# Fitting a minibinder to a KTSC domain-containing protein

The binder covers a surface made of a largely hydrophobic helical face, neighbouring strand residues, the target's N-terminal stretch and a loop bearing an arginine and a glutamate. The target is a KTSC domain-containing protein from a marine sediment metagenome, and the sequence here may be one domain of it.

Target sequence: MAKFVPVVSAAMTAIKFERETGRLVVQFGEDSFYEYDGVSNEVVLDVLFADSIGSAFSALVKRGGFAFRKIPAAQA

Starting binder, 86 residues: MELIKKLKKNGKEVFEKFKEFANKNPEDLNEEEKEILTYYSKKLGVKDIEELILKIKAASKNESALQFLEQQFEEFAEEEVEELLQ

Structure prediction before any mutation:
């Protein structure tokens, strides 16, 4: 079962990735969560290994064409 | 391969072995070690062994990447056990 991994970034706090479904959940601040559909494991690795996780997330995920929505913490 | 079967015991153990491989000179990797790196590069969606080694080396300075990889190797081990429970 996938669990949140903390990240070091100005805005992002943690991410959770469900490899089987491609569901990427991103936490901003304490209680803001966004869900991205159909993200590949390669993209997640590229974000986490980047010099700036926040910049890579913006370039590869936010601007990557994935459907997304804000979700309540209970659904994260 | 038999080495992959031996490494299926524990995702953390597989990951520790993986870090050991990444610290070797490429010429020091034997065929079995190359097979392991190839197998997991495919599961991780990484282009090839060379890119995987670079990511593992970079992860030594990146706690988030380390935790993420460790979790994935644990997931791989769980999947492999489920495949054996036919």
């Amino acid at each position: 079962m996938a669990k949140f991994v903390p990240v070091v970034s100005a805005a992002m706090t943690a991410i959770k990735f469900e490899r089987e479904t491609g569901r990427l959940v991103v936490q901003f601040g304490e209680d803001s969560f966004y869900e991205y559909d159909g993200v590949s494991n390669e993209v997640v690795l590229d974000v986490l290994f980047a010099d700036s996780i926040g910049s890579a997330f913006s370039a590869l995920v936010k601007r990557g064409g994935f459907a997304f929505r804000k979700i309540p913490a209970a659904q994260a | 391969m038999e080495l992959i079967k031996k490494l299926k015991k524990n995702g953390k153990e597989v990951f520790e072995k993986f870090k050991e491989f990444a610290n070797k000179n490429p010429e020091d990797l034997n065929e079995e070690e190359k097979e392991i790196l190839t197998y997991y590069s495919k599961k991780l969606g990484v282009k090839d062994i060379e890119e995987l080694i670079l990511k593992i080396k970079a992860a030594s300075k990146n706690e988030s990447a380390l935790q993420f990889l460790e979790q994935q190797f644990e997931e791989f081990a769980e999947e492999e056990v489920e495949e054996l429970l036919q």

All structures and effects on binding described here come from computation, and none is measured.

At the start, binder helix 4 lies against target Leu45 and Phe49, while helix 5 runs past the target's N-terminal stretch toward its Arg19. Each design mutates the best binder so far, called the parent. Mutated residues always belong to the binder, and their contact partners to the target.

## The helical face and the charged loop

Q: Leu44, in helix 3, makes a backbone hydrogen bond to target Asn41. Lys55, in helix 4, rests against target Leu45 and Phe49 and forms a salt bridge with Asp46. Is predicted binding enhanced by Leu44 to Ala with Lys55 to Met?

A: No, it is diminished, and the parent stays. Ala44 only grazes Asn41, Met55 keeps the hydrophobic contacts without the salt bridge, and binder Leu69 leaves target Phe49. Losing polar contacts may matter, but either mutation could be responsible.

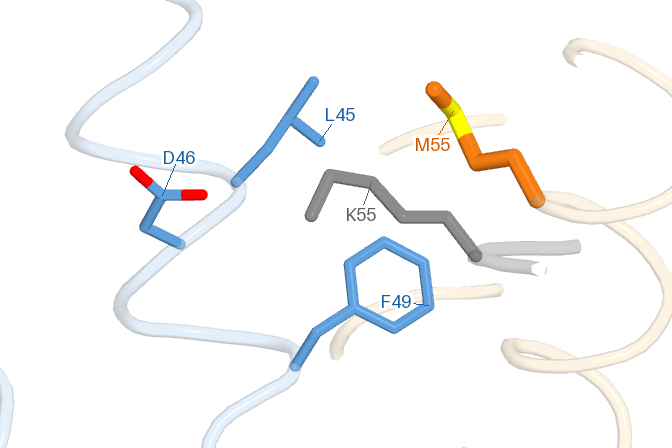
Lys55 to Met beside target Leu45, Asp46 and Phe49, with the old side chain gray, the new one orange and target residues blue. Each close-up shows one of several predicted models, with close polar atoms joined by dashes; the text follows the consensus of the predictions, so the two can differ.

Q: In helix 5, Glu75 brushes target Met1, Ala2 and Arg19, while Glu79 forms a salt bridge with Arg19. Does a design with Glu75 to Tyr and Glu79 to Arg outperform the parent?

A: No, it is predicted to underperform. Tyr75 lies against target Arg19 and Glu20 and hydrogen-bonds to the latter, which also pairs with Arg79. Binder Gln72 switches its hydrogen bond from target Asn41 to Arg19. Removing acids near Arg19 plausibly costs more than the new contacts return.

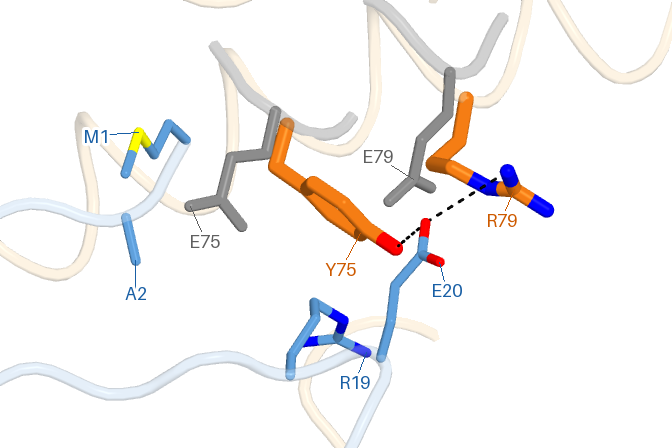
Glu75 to Tyr and Glu79 to Arg near target Met1, Ala2, Arg19 and Glu20.

Q: Lys55 touches target Leu45 and Phe49 and pairs with Asp46. Is Lys55 to Tyr tolerated without loss of affinity?

A: Yes, predicted affinity is about unchanged, so the parent stays. Tyrosine keeps the hydrophobic partners and hydrogen-bonds to Asp46, suggesting that a positive charge is dispensable here.

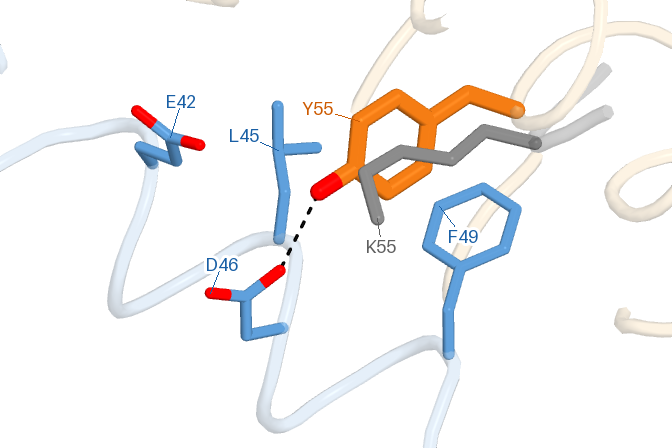
Lys55 to Tyr with target Glu42, Leu45, Asp46 and Phe49.

## Helix 5 and its surroundings

Q: Glu63, at the start of helix 5, has no lasting contact with the target. How does predicted affinity change with Glu63 to Pro?

A: It rises, and Pro63 is carried forward. Proline also stays clear of the target, although binder Gln67 gains contact with target Val5. Proline often suits the first turn of a helix, so it may steady this binding segment.

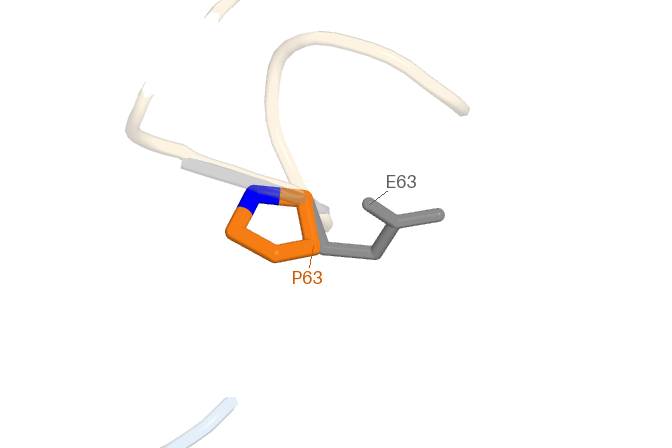
Glu63 to Pro, with no target residue close enough to draw.

Q: Ala58, in helix 4, sits against target Phe49, and Glu75 skims Met1 and Ala2. Is binding enhanced by Ala58 to Leu with Glu75 to Tyr?

A: No, modelled binding is diminished. Leu58 still meets Phe49, but binder Leu69 loses it. Tyr75 again engages target Arg19 and Glu20, and binder Gln72 again abandons target Asn41. The repetition casts suspicion on tyrosine, although neither design isolates it.

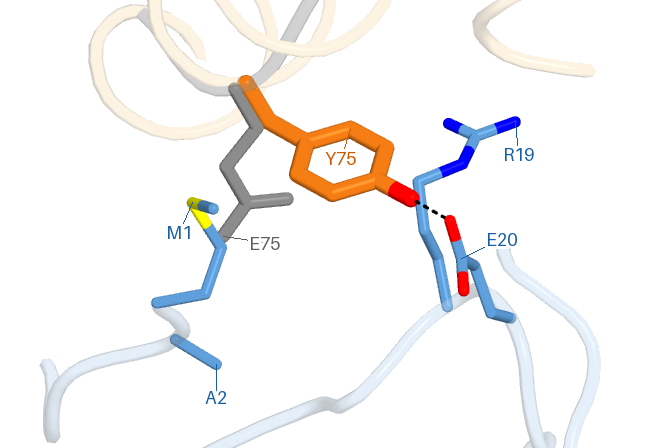
Glu75 to Tyr near target Met1, Ala2, Arg19 and Glu20.

Q: Gln72, in helix 5, hydrogen-bonds to target Asn41, while Glu75 lightly touches Met1 and Ala2. Would Gln72 to Ile with Glu75 to Ala outperform the parent?

A: No, the design is predicted to underperform by a wide margin. It cannot be placed reliably on the target, so its contacts are unknown. Isoleucine's side chain cannot hydrogen-bond to Asn41, which may contribute, as may losing the acid.

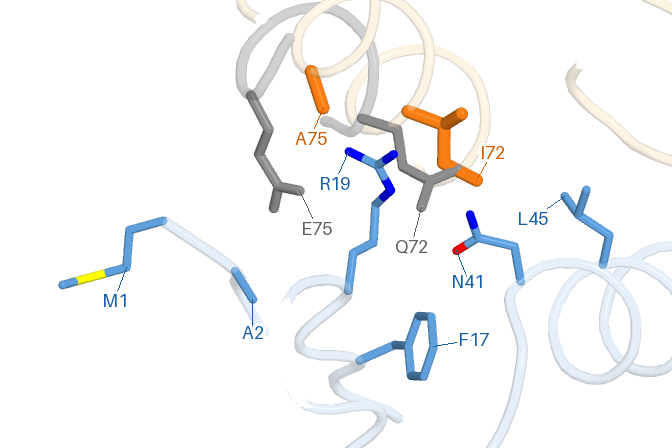
Gln72 to Ile and Glu75 to Ala, with target residues including Phe17, Arg19 and Asn41.

Q: Leu44 hydrogen-bonds through its backbone to target Asn41. Is Leu44 to His tolerated without loss of affinity?

A: No, much of the predicted affinity is lost. His44 keeps the backbone bond, so the contacts do not explain the drop. Leucine may help seat helix 3 in a way that a polar ring cannot.

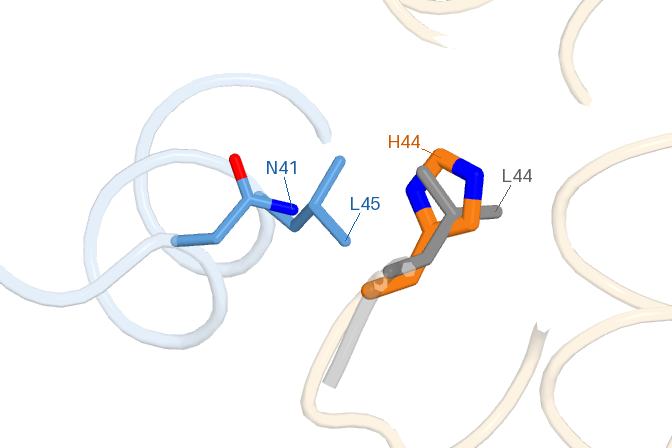
Leu44 to His beside target Asn41 and Leu45.

Q: Binder Leu7 lies in a loop and makes no persistent target contact. What happens to predicted affinity with Leu7 to Gln?

A: It holds steady, and the parent keeps leucine. Glutamine finds no target partner either, so this position probably has little bearing on the interface.

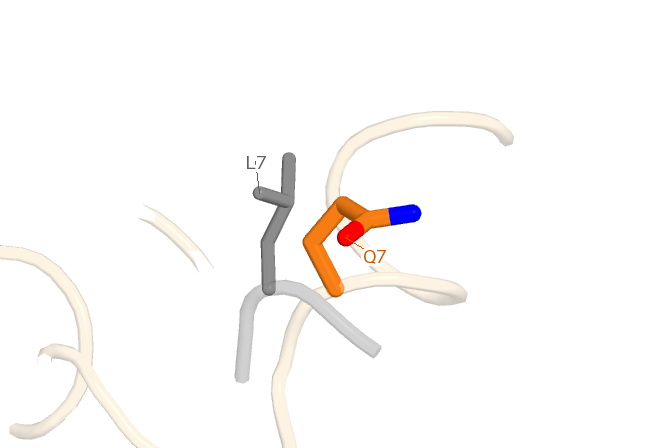
Leu7 to Gln, with no target residue in drawing range.

Q: Gln72 offers a hydrogen bond to target Asn41. Is binding enhanced by Gln72 to Tyr?

A: No, computed binding is greatly diminished. Yet Tyr72 keeps a hydrogen bond to Asn41 and presses against target Phe17, Arg19 and Asn41, while binder Glu75 gains a salt bridge to Arg19. Binder Ala58 loses target Phe49, hinting that the bulky ring shifts the binder. Added contacts need not mean a better fit.

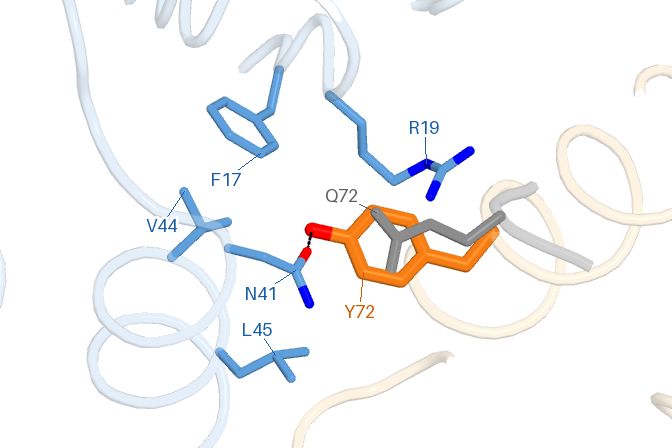
Gln72 to Tyr among target Phe17, Arg19, Asn41, Val44 and Leu45.

Q: Val46, in a binder loop, just reaches target Leu45, and Gln67, in helix 5, leans on Val5 and Pro6. Does combining Val46 to Glu with Gln67 to Ile beat the parent?

A: No, the design falls far short in the prediction. Both new residues keep the same partners, leaving the loss unexplained by contacts. A charge near hydrophobic Leu45 or a β-branched residue in the helix could each be costly.

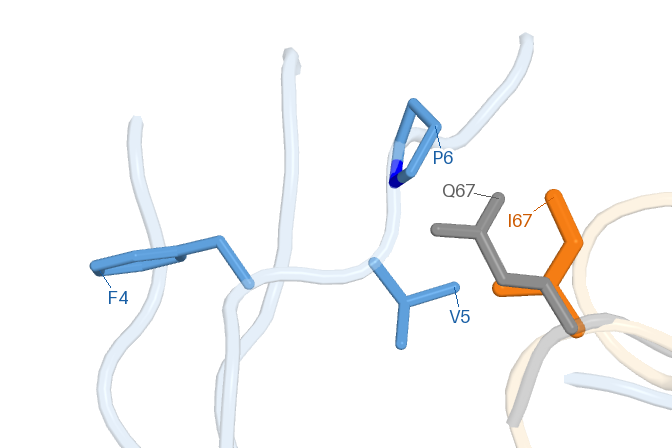
Gln67 to Ile beside target Phe4, Val5 and Pro6.

## The central hydrophobic patch and its flanks

Q: Phe68, in helix 5, nestles among target Val5, Phe17, Val44, Leu45 and Leu48. Is Phe68 to Met tolerated without loss of affinity?

A: Yes, predicted affinity even improves, and Met68 joins the parent. It touches target Val5, Ile15 and Leu48. Binder Ala65 gains Leu48, and target Arg19 gains contact with Gln72 and a salt bridge with Glu75, though Lys55 loses target Leu45. Flexible methionine may reach toward Ile15 while letting the helix settle more comfortably.

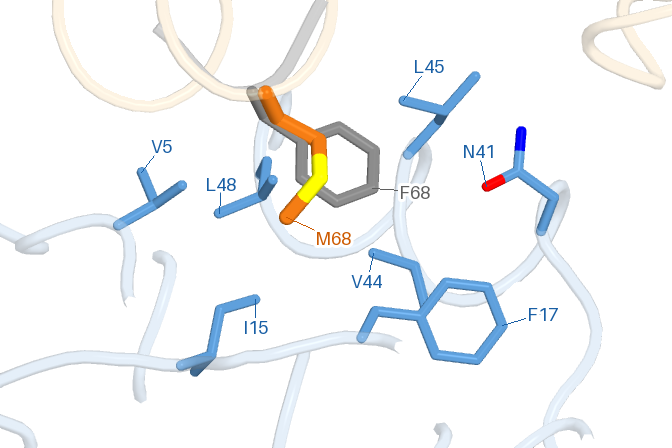
Phe68 to Met, with target residues including Val5, Ile15, Phe17 and Leu48.

Q: Met68 now contacts target Val5, Ile15 and Leu48. How does predicted affinity respond to Met68 to Gln?

A: It falls steeply, and no dependable bound arrangement emerges. Glutamine is close to methionine in size, so the likely problem is placing a polar amide among hydrophobic side chains.

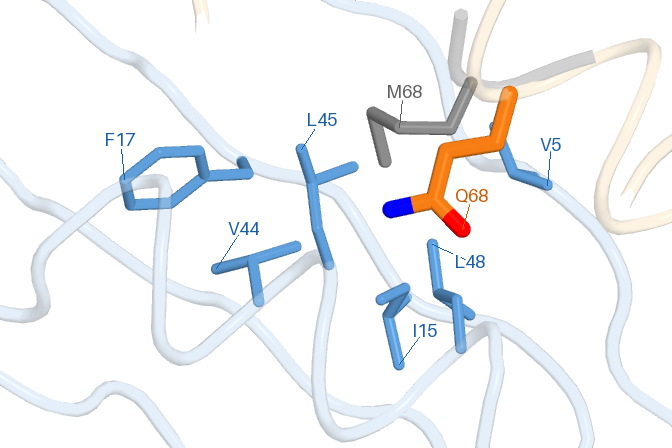
Met68 to Gln, laid onto the parent's pose, with target residues including Val5, Ile15 and Leu48.

Q: In this parent, Lys55 rests on target Phe49. Is binding enhanced by Lys55 to Tyr in this setting?

A: No, predicted binding is essentially unaltered, and lysine stays. Tyr55 keeps Phe49, reaches target Leu45 and hydrogen-bonds to Asp46. The position seems equally content with either residue, each offering a nonpolar body and a polar tip.

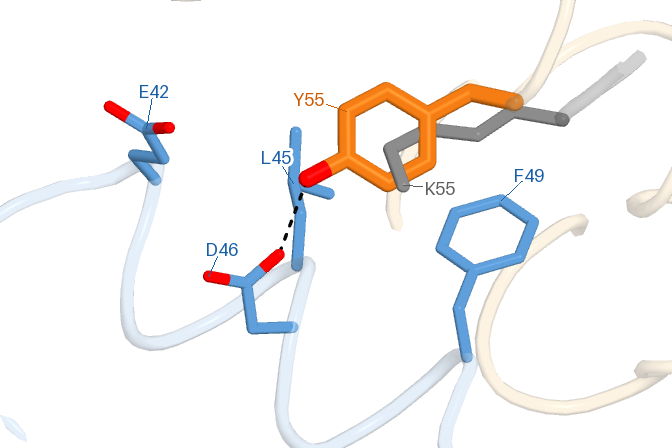
Lys55 to Tyr near target Glu42, Leu45, Asp46 and Phe49.

Q: Glu75 now forms a salt bridge with target Arg19. Does the Glu75 to Gln design outperform the parent?

A: No, it is expected to bind far more weakly. Gln75 merely brushes target Met1 and Ala2, and binder Gln72 also loses Arg19. Because glutamine preserves the shape while removing the charge, the salt bridge appears important in this parent.

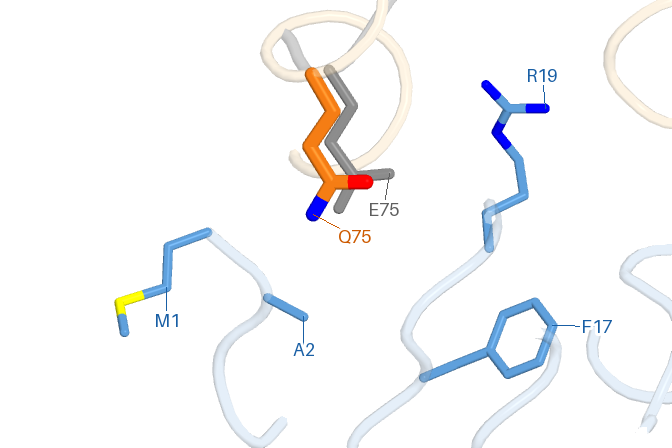
Glu75 to Gln with target Met1, Ala2, Phe17 and Arg19.

Q: Met68 sits among target Val5, Ile15 and Leu48, and Glu75 pairs with Arg19. Are Met68 to Trp and Glu75 to Trp tolerated together?

A: No, modelled affinity drops sharply, and the binder's placement becomes uncertain. Tryptophan may be too large at position 68, and it cannot form a salt bridge at 75. Their separate effects are unknown.

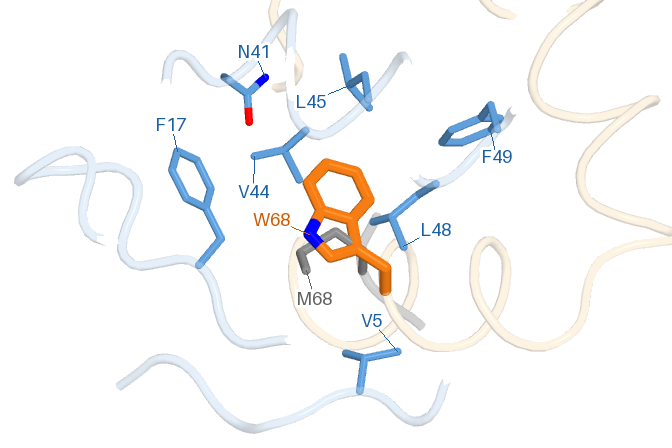
Met68 to Trp, with target residues including Val5, Phe17, Leu45 and Leu48.

## The margins of the interface

Q: Neither Ile56 in helix 4 nor Leu66 in helix 5 consistently touches the target. What change in predicted affinity follows Ile56 to Val with Leu66 to Arg?

A: It rises, and both mutations are carried forward. Neither new residue engages the target, and binder Leu69 loses target Phe49, so contacts offer no explanation. The binder's own packing or surface charge may improve, but neither mutation can be credited alone.

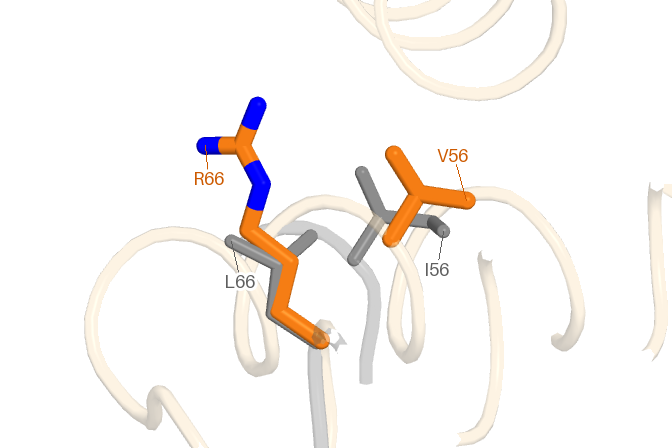
Ile56 to Val and Leu66 to Arg, with no target residue near enough to show.

Q: Phe76, in helix 5, lies against target Arg19. Is binding enhanced by Phe76 to Asp?

A: No, computed binding is about the same, and phenylalanine stays. Asp76 forms a salt bridge with Arg19 while binder Glu79 loses its own, so one ion pair may simply replace another.

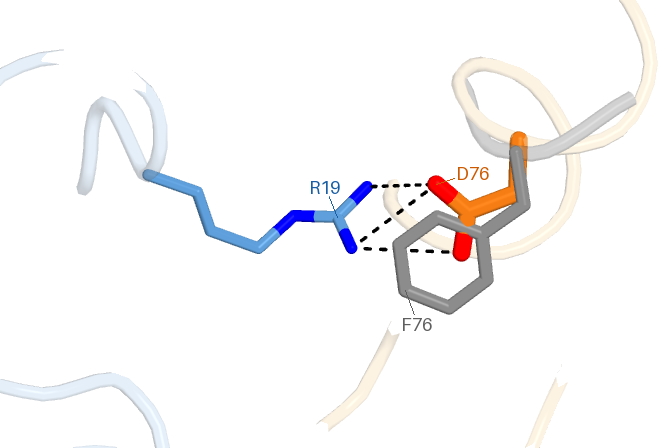
Phe76 to Asp beside target Arg19.

Q: Ser64, early in helix 5, hydrogen-bonds to the backbone of target Pro6 and touches Val7. Does Ser64 to Met outperform the parent?

A: No, it is predicted to underperform. Met64 reaches target Val7, Val8 and Ile53 but gives up the hydrogen bond. The added hydrophobic contact apparently cannot replace a small, well-placed hydroxyl.

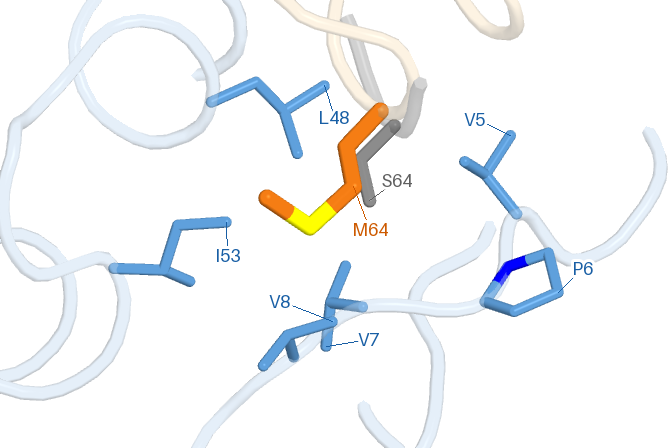
Ser64 to Met, with target residues including Pro6, Val7, Val8 and Ile53.

## The whole interface

The best design carries Ile56 to Val, Glu63 to Pro, Leu66 to Arg and Phe68 to Met. It is predicted to bind far better than the start, with a confidently modelled interface.

Final sequence: MELIKKLKKNGKEVFEKFKEFANKNPEDLNEEEKEILTYYSKKLGVKDIEELILKVKAASKNPSARQMLEQQFEEFAEEEVEELLQ

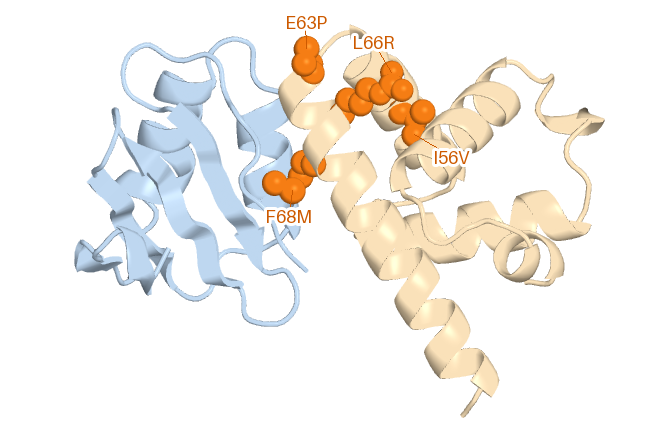
The final complex, with the target pale blue, the binder pale orange and side chains that differ from the start as orange spheres.

The predictions favor a flexible hydrophobic side chain at binder position 68, facing target Val5, Ile15 and Leu48. Methionine does better there than phenylalanine and far better than glutamine. Around it, they favor Ser64 for the target's Pro6 backbone, Gln72 for Asn41 and a negative charge at 75 for Arg19. Binder Ala58, Ala59 and Ala65 cover target Phe49 alongside position 55, where lysine and tyrosine serve equally. Position 76 accepts phenylalanine or aspartate, while 44 does best as leucine among the residues tried.

Away from direct contact, the predictions favor proline at the start of helix 5 and the Val56 and Arg66 pair. They disfavor putting a polar group in the hydrophobic patch, neutralizing Glu75, and placing bulkier residues at 64 or 72, even when those residues touch more of the target.